# Substitutions in a minibinder against bacterial GMP synthase

The target is bacterial GMP synthase (glutamine-hydrolysing).

Target sequence: MLGGPVGADQDDLYPFLSGEREALRTRLAAGAPTLGICLDAQLMAAALGARVAPGLGKEIGWAPVALTDRGRAGPLRHLEGVPVLHWHGDAFDLPPGAERLAATPLCPNQAFALGRHGLGFQFHPEADGQGFERWLIGHAVEIAAMPGVSVPALRDDARRLGPGAAEAARRCLGEWLGGLA

Starting binder sequence: QYERVNPNEADNFPWFSFIIKVLKEFISADIPNIQILADDPDGDDDDDDDAYKFIIEVDEDGEIEVKRYKRR

A model of the two together, with the target as the first chain:
Amino acid sequence: MLGGPVGADQDDLYPFLSGEREALRTRLAAGAPTLGICLDAQLMAAALGARVAPGLGKEIGWAPVALTDRGRAGPLRHLEGVPVLHWHGDAFDLPPGAERLAATPLCPNQAFALGRHGLGFQFHPEADGQGFERWLIGHAVEIAAMPGVSVPALRDDARRLGPGAAEAARRCLGEWLGGLA
Amino acid sequence: QYERVNPNEADNFPWFSFIIKVLKEFISADIPNIQILADDPDGDDDDDDDAYKFIIEVDEDGEIEVKRYKRR
């Protein structure tokens, strides 16, 4: 029995993840350009030997991230002050060799970079507010269990905040992609 | 296991259509082997831990390939 997040036995509970972690580890070691979002940022961190476990608390909803000095110096500066979608309970430790780029009060590692080739986001920069109804329906029980969170409020925030988040994410990702050349 | 998804039908996958549009806008032939790994909204069922993810890749010719993978 191994210790760790969701149990040290993530491989036992999610056998396909061990193969994904190994392939991802090899890819990252080769410097191949990789962006992981939410669960896949956690997989990137785990592939590099970092712990993934339940965080300090669930984050559900639209909120900005606090950029580190390193985050403000790079592509994530486009996200400063811009609410983005959060939807997670697990969090990851900063992987070895990574630079922390962003945080929230409940999640110290909201984004990290591995040199110029690797980028991981615990939040969802791809959430532009469109197609959000399917997400709300699929998570309705989880939302109902969260104090201070509701389907109508999340829907309204997606309409109001999604377009601005999408434009900021486009600038962020576009700059990151341009730096890979 | 995974399915190939036609990237030109991005409207069928609203959140991934955003990523595909960004790639089409900014990708160049000089950026080989990019992988973007993201959740599939359709696969978020609380009852069975099944999830889908998209692997969006850019090959050495600059062509975008999308794979939809079930995480079981």

All structures and binding effects described here come from computation, not from measurement.

## Round 1: D30N/Q35Y

Introducing D30N/Q35Y into the binder decreases its predicted affinity. Position 30, in a loop, has no stable target contact either way. On the first strand, Y35 keeps the backbone hydrogen bonds to target P33 and L35, still rests against R27 and adds T34. These contacts do not explain the decline, and the starting design is retained.

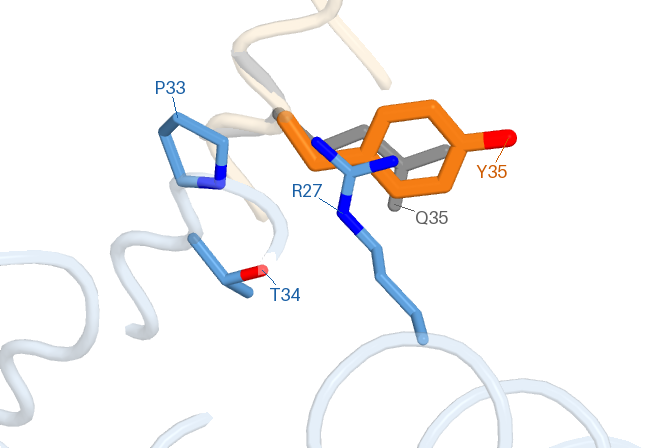
Q35Y beside target R27, P33 and T34, with the old side chain gray, the new one orange and target residues blue. These views use one predicted model apiece and draw its polar contacts as dashes; some don't hold up in repeat predictions, and the text doesn't count them.

## Round 2: D46Y/R71M

The D46Y/R71M variant's predicted engagement with the target likely remains steady. Y46 only grazes the target helix bearing R134. Near the binder's C-terminus, M71 keeps arginine's contact with target F16 but loses L39 and the salt bridge to target D40. Binder D42 also loses its bridge to target R134, so neither charge pair seems essential. The starting design stays.

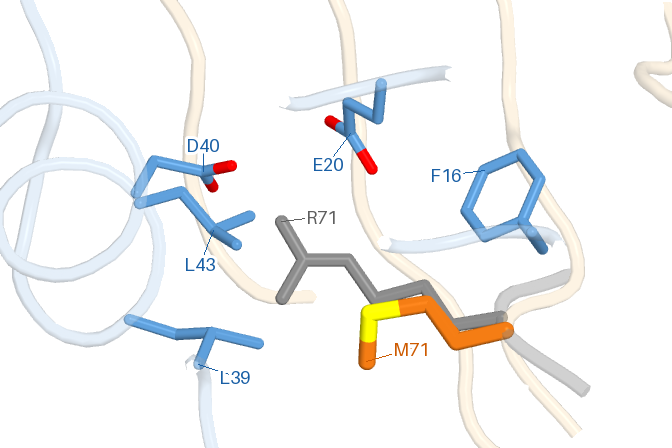
R71M with target F16, E20, L39, D40 and L43.

## Round 3: I34L/Y69R

In the model, I34L/Y69R helps binding. On the first strand, L34 stays against target P33 and trades L180 for W176. On the third, R69 forms a salt bridge with target E20, where tyrosine had no stable contact, while binder R71 loses its bridge to target D40. Either a better nonpolar fit or the new charge pair could account for the gain. Both substitutions are carried forward.

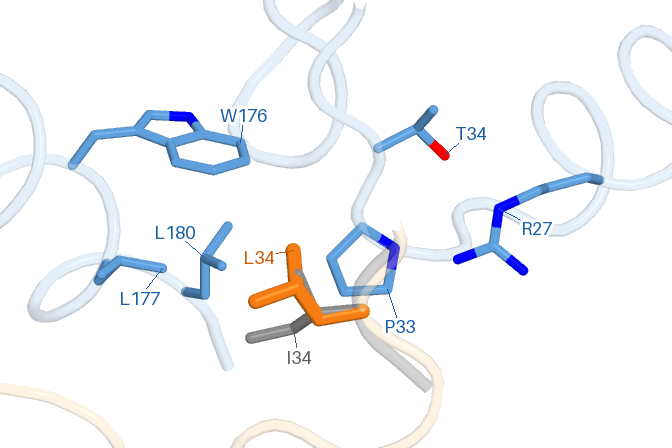
I34L with target R27, P33, T34, W176, L177 and L180.

## Round 4: L34W/R71M

Computationally, the binder carrying L34W/R71M binds less well than the best design so far. W34 contacts target P33 and L177 instead of P33 and W176, and binder A38 loses contact with target I37. Position 71 only brushes target L39 with either side chain. Since R71M was tolerated in round 2, the bulky tryptophan is the likelier cause. Neither is kept.

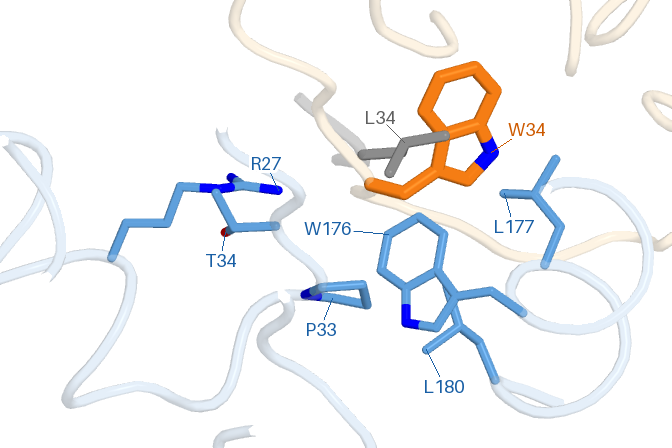
L34W with target R27, P33, T34, W176, L177 and L180.

## Round 5: Q35I/D49H

For predicted binding, Q35I/D49H is inconsequential. I35 cannot make glutamine's hydrogen bond to target R27, but it preserves the packing there and the backbone pairing. Loop position 49 stays clear of the target, and binder K53 loses its salt bridge to target E20. The hydrogen bond to R27 appears dispensable. The round 3 design stands.

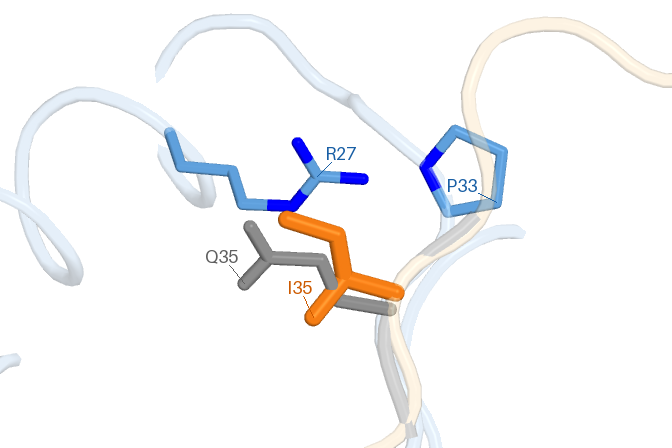
Q35I with target R27 and P33.

## Round 6: W15E/A38L/D49H

Introducing W15E/A38L/D49H raises the binder's computed affinity. In a loop, E15 gives up tryptophan's packing against target L85, E126, A127, F132 and W135, and its hydrogen bond to E126, for a salt bridge with R134. On the first strand, L38 keeps alanine's contact with target I37 and extends to E126.

H49 remains out of contact and was part of a neutral pair in round 5. The gain therefore probably comes from the new charge pair, fuller packing at 38, or both. All three substitutions are carried forward.

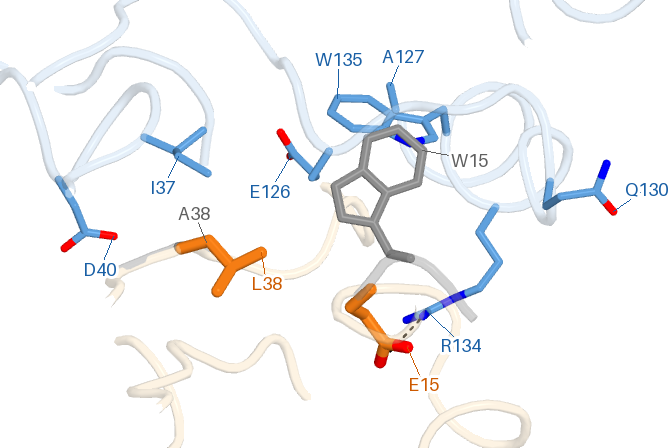
W15E and A38L with target I37, D40, E126, A127, Q130, R134 and W135.

## Round 7: I19Y/D40Y/D44W

With I19Y/D40Y/D44W, modelled engagement likely holds level. On the binder's helix, Y19 reaches beyond target E126 to L35, I37 and L173, and also hydrogen-bonds to E126. In the loop, Y40 exchanges a salt bridge with target R134 for a hydrogen bond to E126, and W44 lies against R134. Binder L38 and P41 lose packing, which may offset these additions. None is kept.

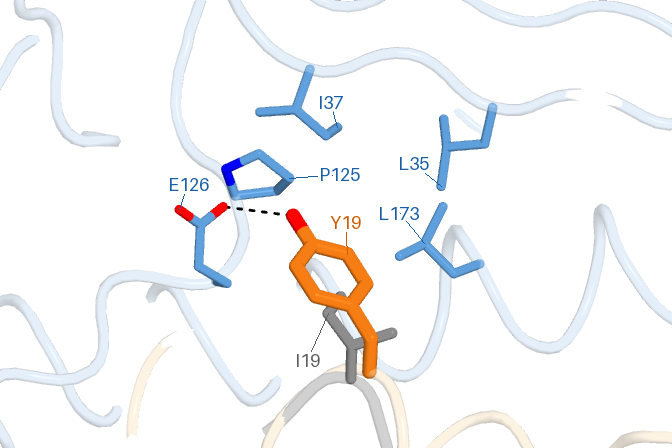
I19Y with target L35, I37, P125, E126 and L173.

## Round 8: P7L/L37G

P7L/L37G neither helps nor hurts binding in the prediction. Loop position 7 has no stable target contact before or after. G37 loses leucine's packing against target L24 and D40, yet retains the backbone hydrogen bonds to target L35 and I37. This suggests that strand pairing matters more here than the side chain. The round 6 design stands.

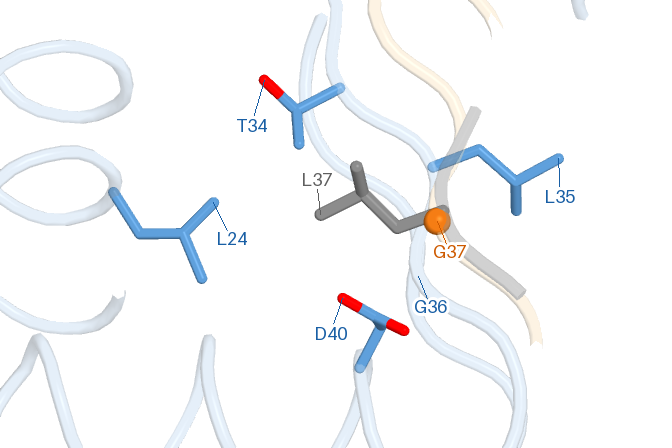
L37G with target L24, T34, L35, G36 and D40.

## Round 9: I36V/L38H

The binder carrying I36V/L38H is computed to bind far less well than the best design so far. V36 contacts target L35 just as isoleucine does. H38 keeps leucine's contacts and adds a hydrogen bond to target E126. Burying a polar ring against nonpolar target I37 may cost more than that bond returns, although the shorter valine could also contribute. Both are discarded.

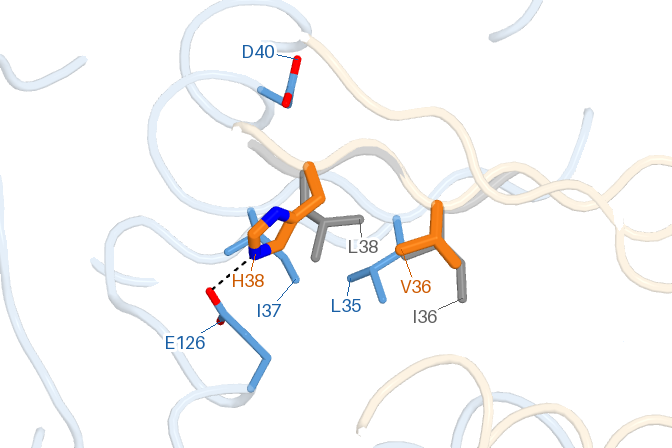
L38H and I36V with target L35, I37, D40 and E126.

## Round 10: I27Y/D39G

I27Y/D39G makes little difference to predicted binding. Binder I27 only skims target L177, and Y27 has no stable contact. At the end of the first strand, G39 removes a negative charge near target D40 but also gives up packing against target L39. The two effects may cancel. Neither substitution is adopted.

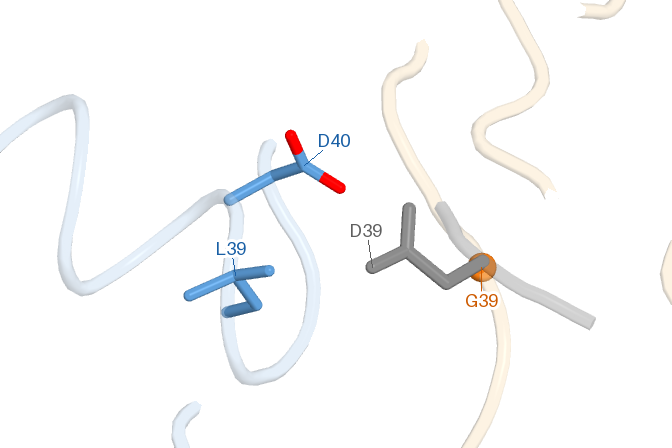
D39G with target L39 and D40.

## Round 11: E15R/L37K

Introducing E15R/L37K lowers the binder's expected affinity. R15 lies against target E126 and W135, but the salt bridge to R134 is gone. K37 retains leucine's packing and backbone pairing and adds a salt bridge to target E20. The charge reversal near R134 is a plausible cause, as is placing lysine against nonpolar target L24. Both are discarded.

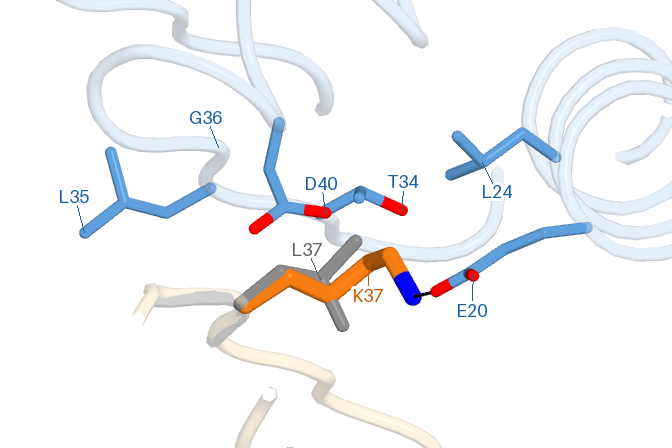
L37K with target E20, L24, T34, L35, G36 and D40.

## Round 12: L38H/R72W

The L38H/R72W variant's modelled engagement with the target likely fades sharply. At the binder's C-terminus, W72 rests against target F16, which arginine hardly reaches. H38 again sits against target I37 and hydrogen-bonds to E126. A large loss has now accompanied L38H with two different partners, which points to the histidine. The round 6 design stands.

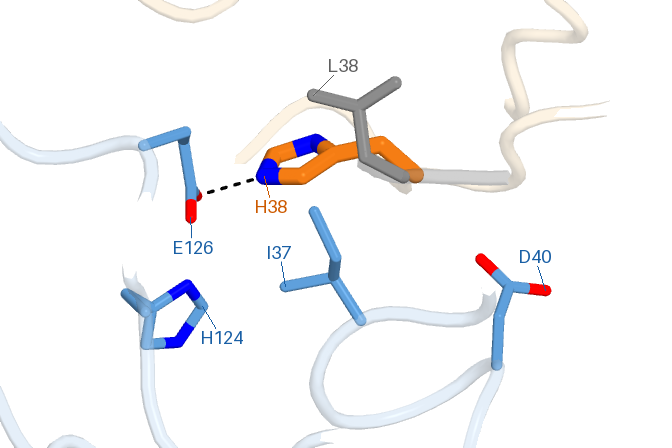
L38H with target I37, D40, H124 and E126.

## Round 13: K53R/R71I

K53R/R71I helps binding in the calculation. On the second strand, R53 keeps lysine's salt bridge to target D40 and loses the one to E20, but packs against both. I71 contacts target F16 instead of L39, a suitable partner for a nonpolar side chain. Binder Y2 gains contact with target E20, and R69 hydrogen-bonds to the backbone of target F16.

Elsewhere, binder D39 no longer lies close to like-charged target D40, though binder D40 loses its bridge to target R134. Closer packing around target F16 and E20 may underlie the gain. Both substitutions are carried forward.

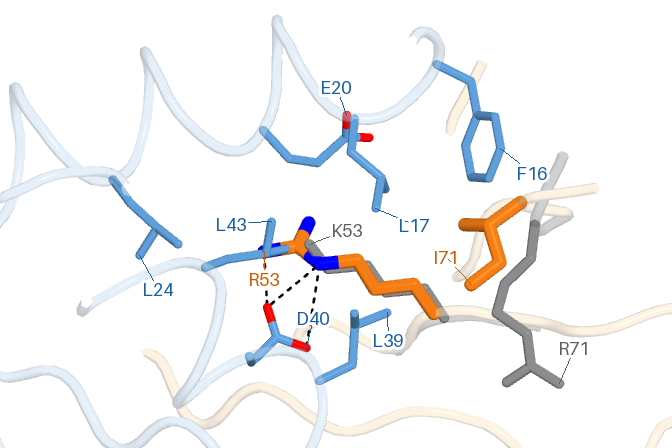
K53R and R71I with target F16, L17, E20, L24, L39, D40 and L43.

## Round 14: Y2F/F26N/G43P

The Y2F/F26N/G43P binder compares unfavorably with the best design so far in predicted binding. F2 lacks the hydroxyl that hydrogen-bonds to target E20 and loses contact. On the helix, N26 touches target G174 and L177 but gives up phenylalanine's packing against R170. In the loop, P43 only grazes target G138. The losses at 2 and 26 are both plausible causes. None is kept.

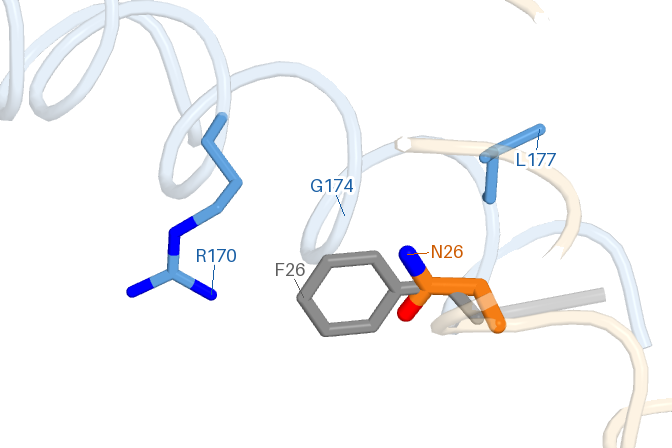
F26N with target R170, G174 and L177.

## Round 15: I31S/L38R

I31S/L38R is very harmful to predicted binding. In the loop before the first strand, S31 loses isoleucine's contact with target L180. R38 still lies against target I37 and forms a salt bridge with E126, while binder D39 again approaches like-charged target D40. As with histidine, a polar partner for E126 seems a poor exchange for leucine, though S31 may share the cost. Both are discarded.

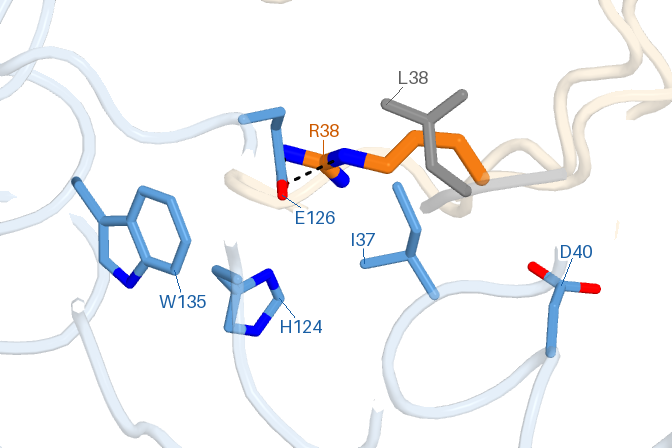
L38R with target I37, D40, H124, E126 and W135.

## The final design

The best design overall comes from round 13 and carries W15E/I34L/A38L/D49H/K53R/Y69R/R71I. It is predicted to bind far better than the starting design, with a confidently modelled interface.

Final binder sequence: QYERVNPNEADNFPEFSFIIKVLKEFISADIPNLQILLDDPDGDDDDDHDAYRFIIEVDEDGEIEVKRRKIR

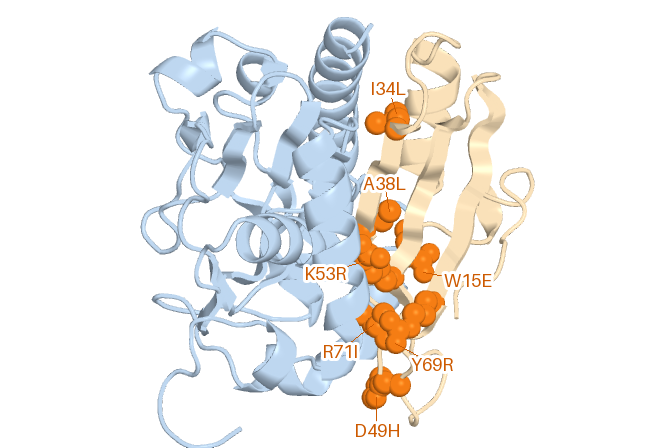
The final complex, with the target pale blue, the binder pale orange and side chains that differ from the start as orange spheres.

## What the target wants from a binder

The predictions favor a binder strand whose positions 35 and 37 pair through the backbone with target P33, L35 and I37. Along it, they favor leucine at 34, against target P33 and W176, and at 38, against target I37 and E126. Binder F18, V22, F26 and I31 provide further nonpolar packing along the target helix running from A166 to L180.

Around this core, the favored design places glutamate at 15 against target R134, arginines at 53 and 69 against target D40 and E20, tyrosine at 2 against E20, and isoleucine at 71 against F16. Because all substitutions were tested in combination, these individual preferences are inferences.

The predictions argue most strongly against histidine or arginine at 38, even when either bonds to target E126. More tentatively, they disfavor tryptophan at 34, arginine at 15, and small polar residues at 26 and 31. Added contacts alone, as with tyrosine at 19 or 35, do not ensure better predicted binding.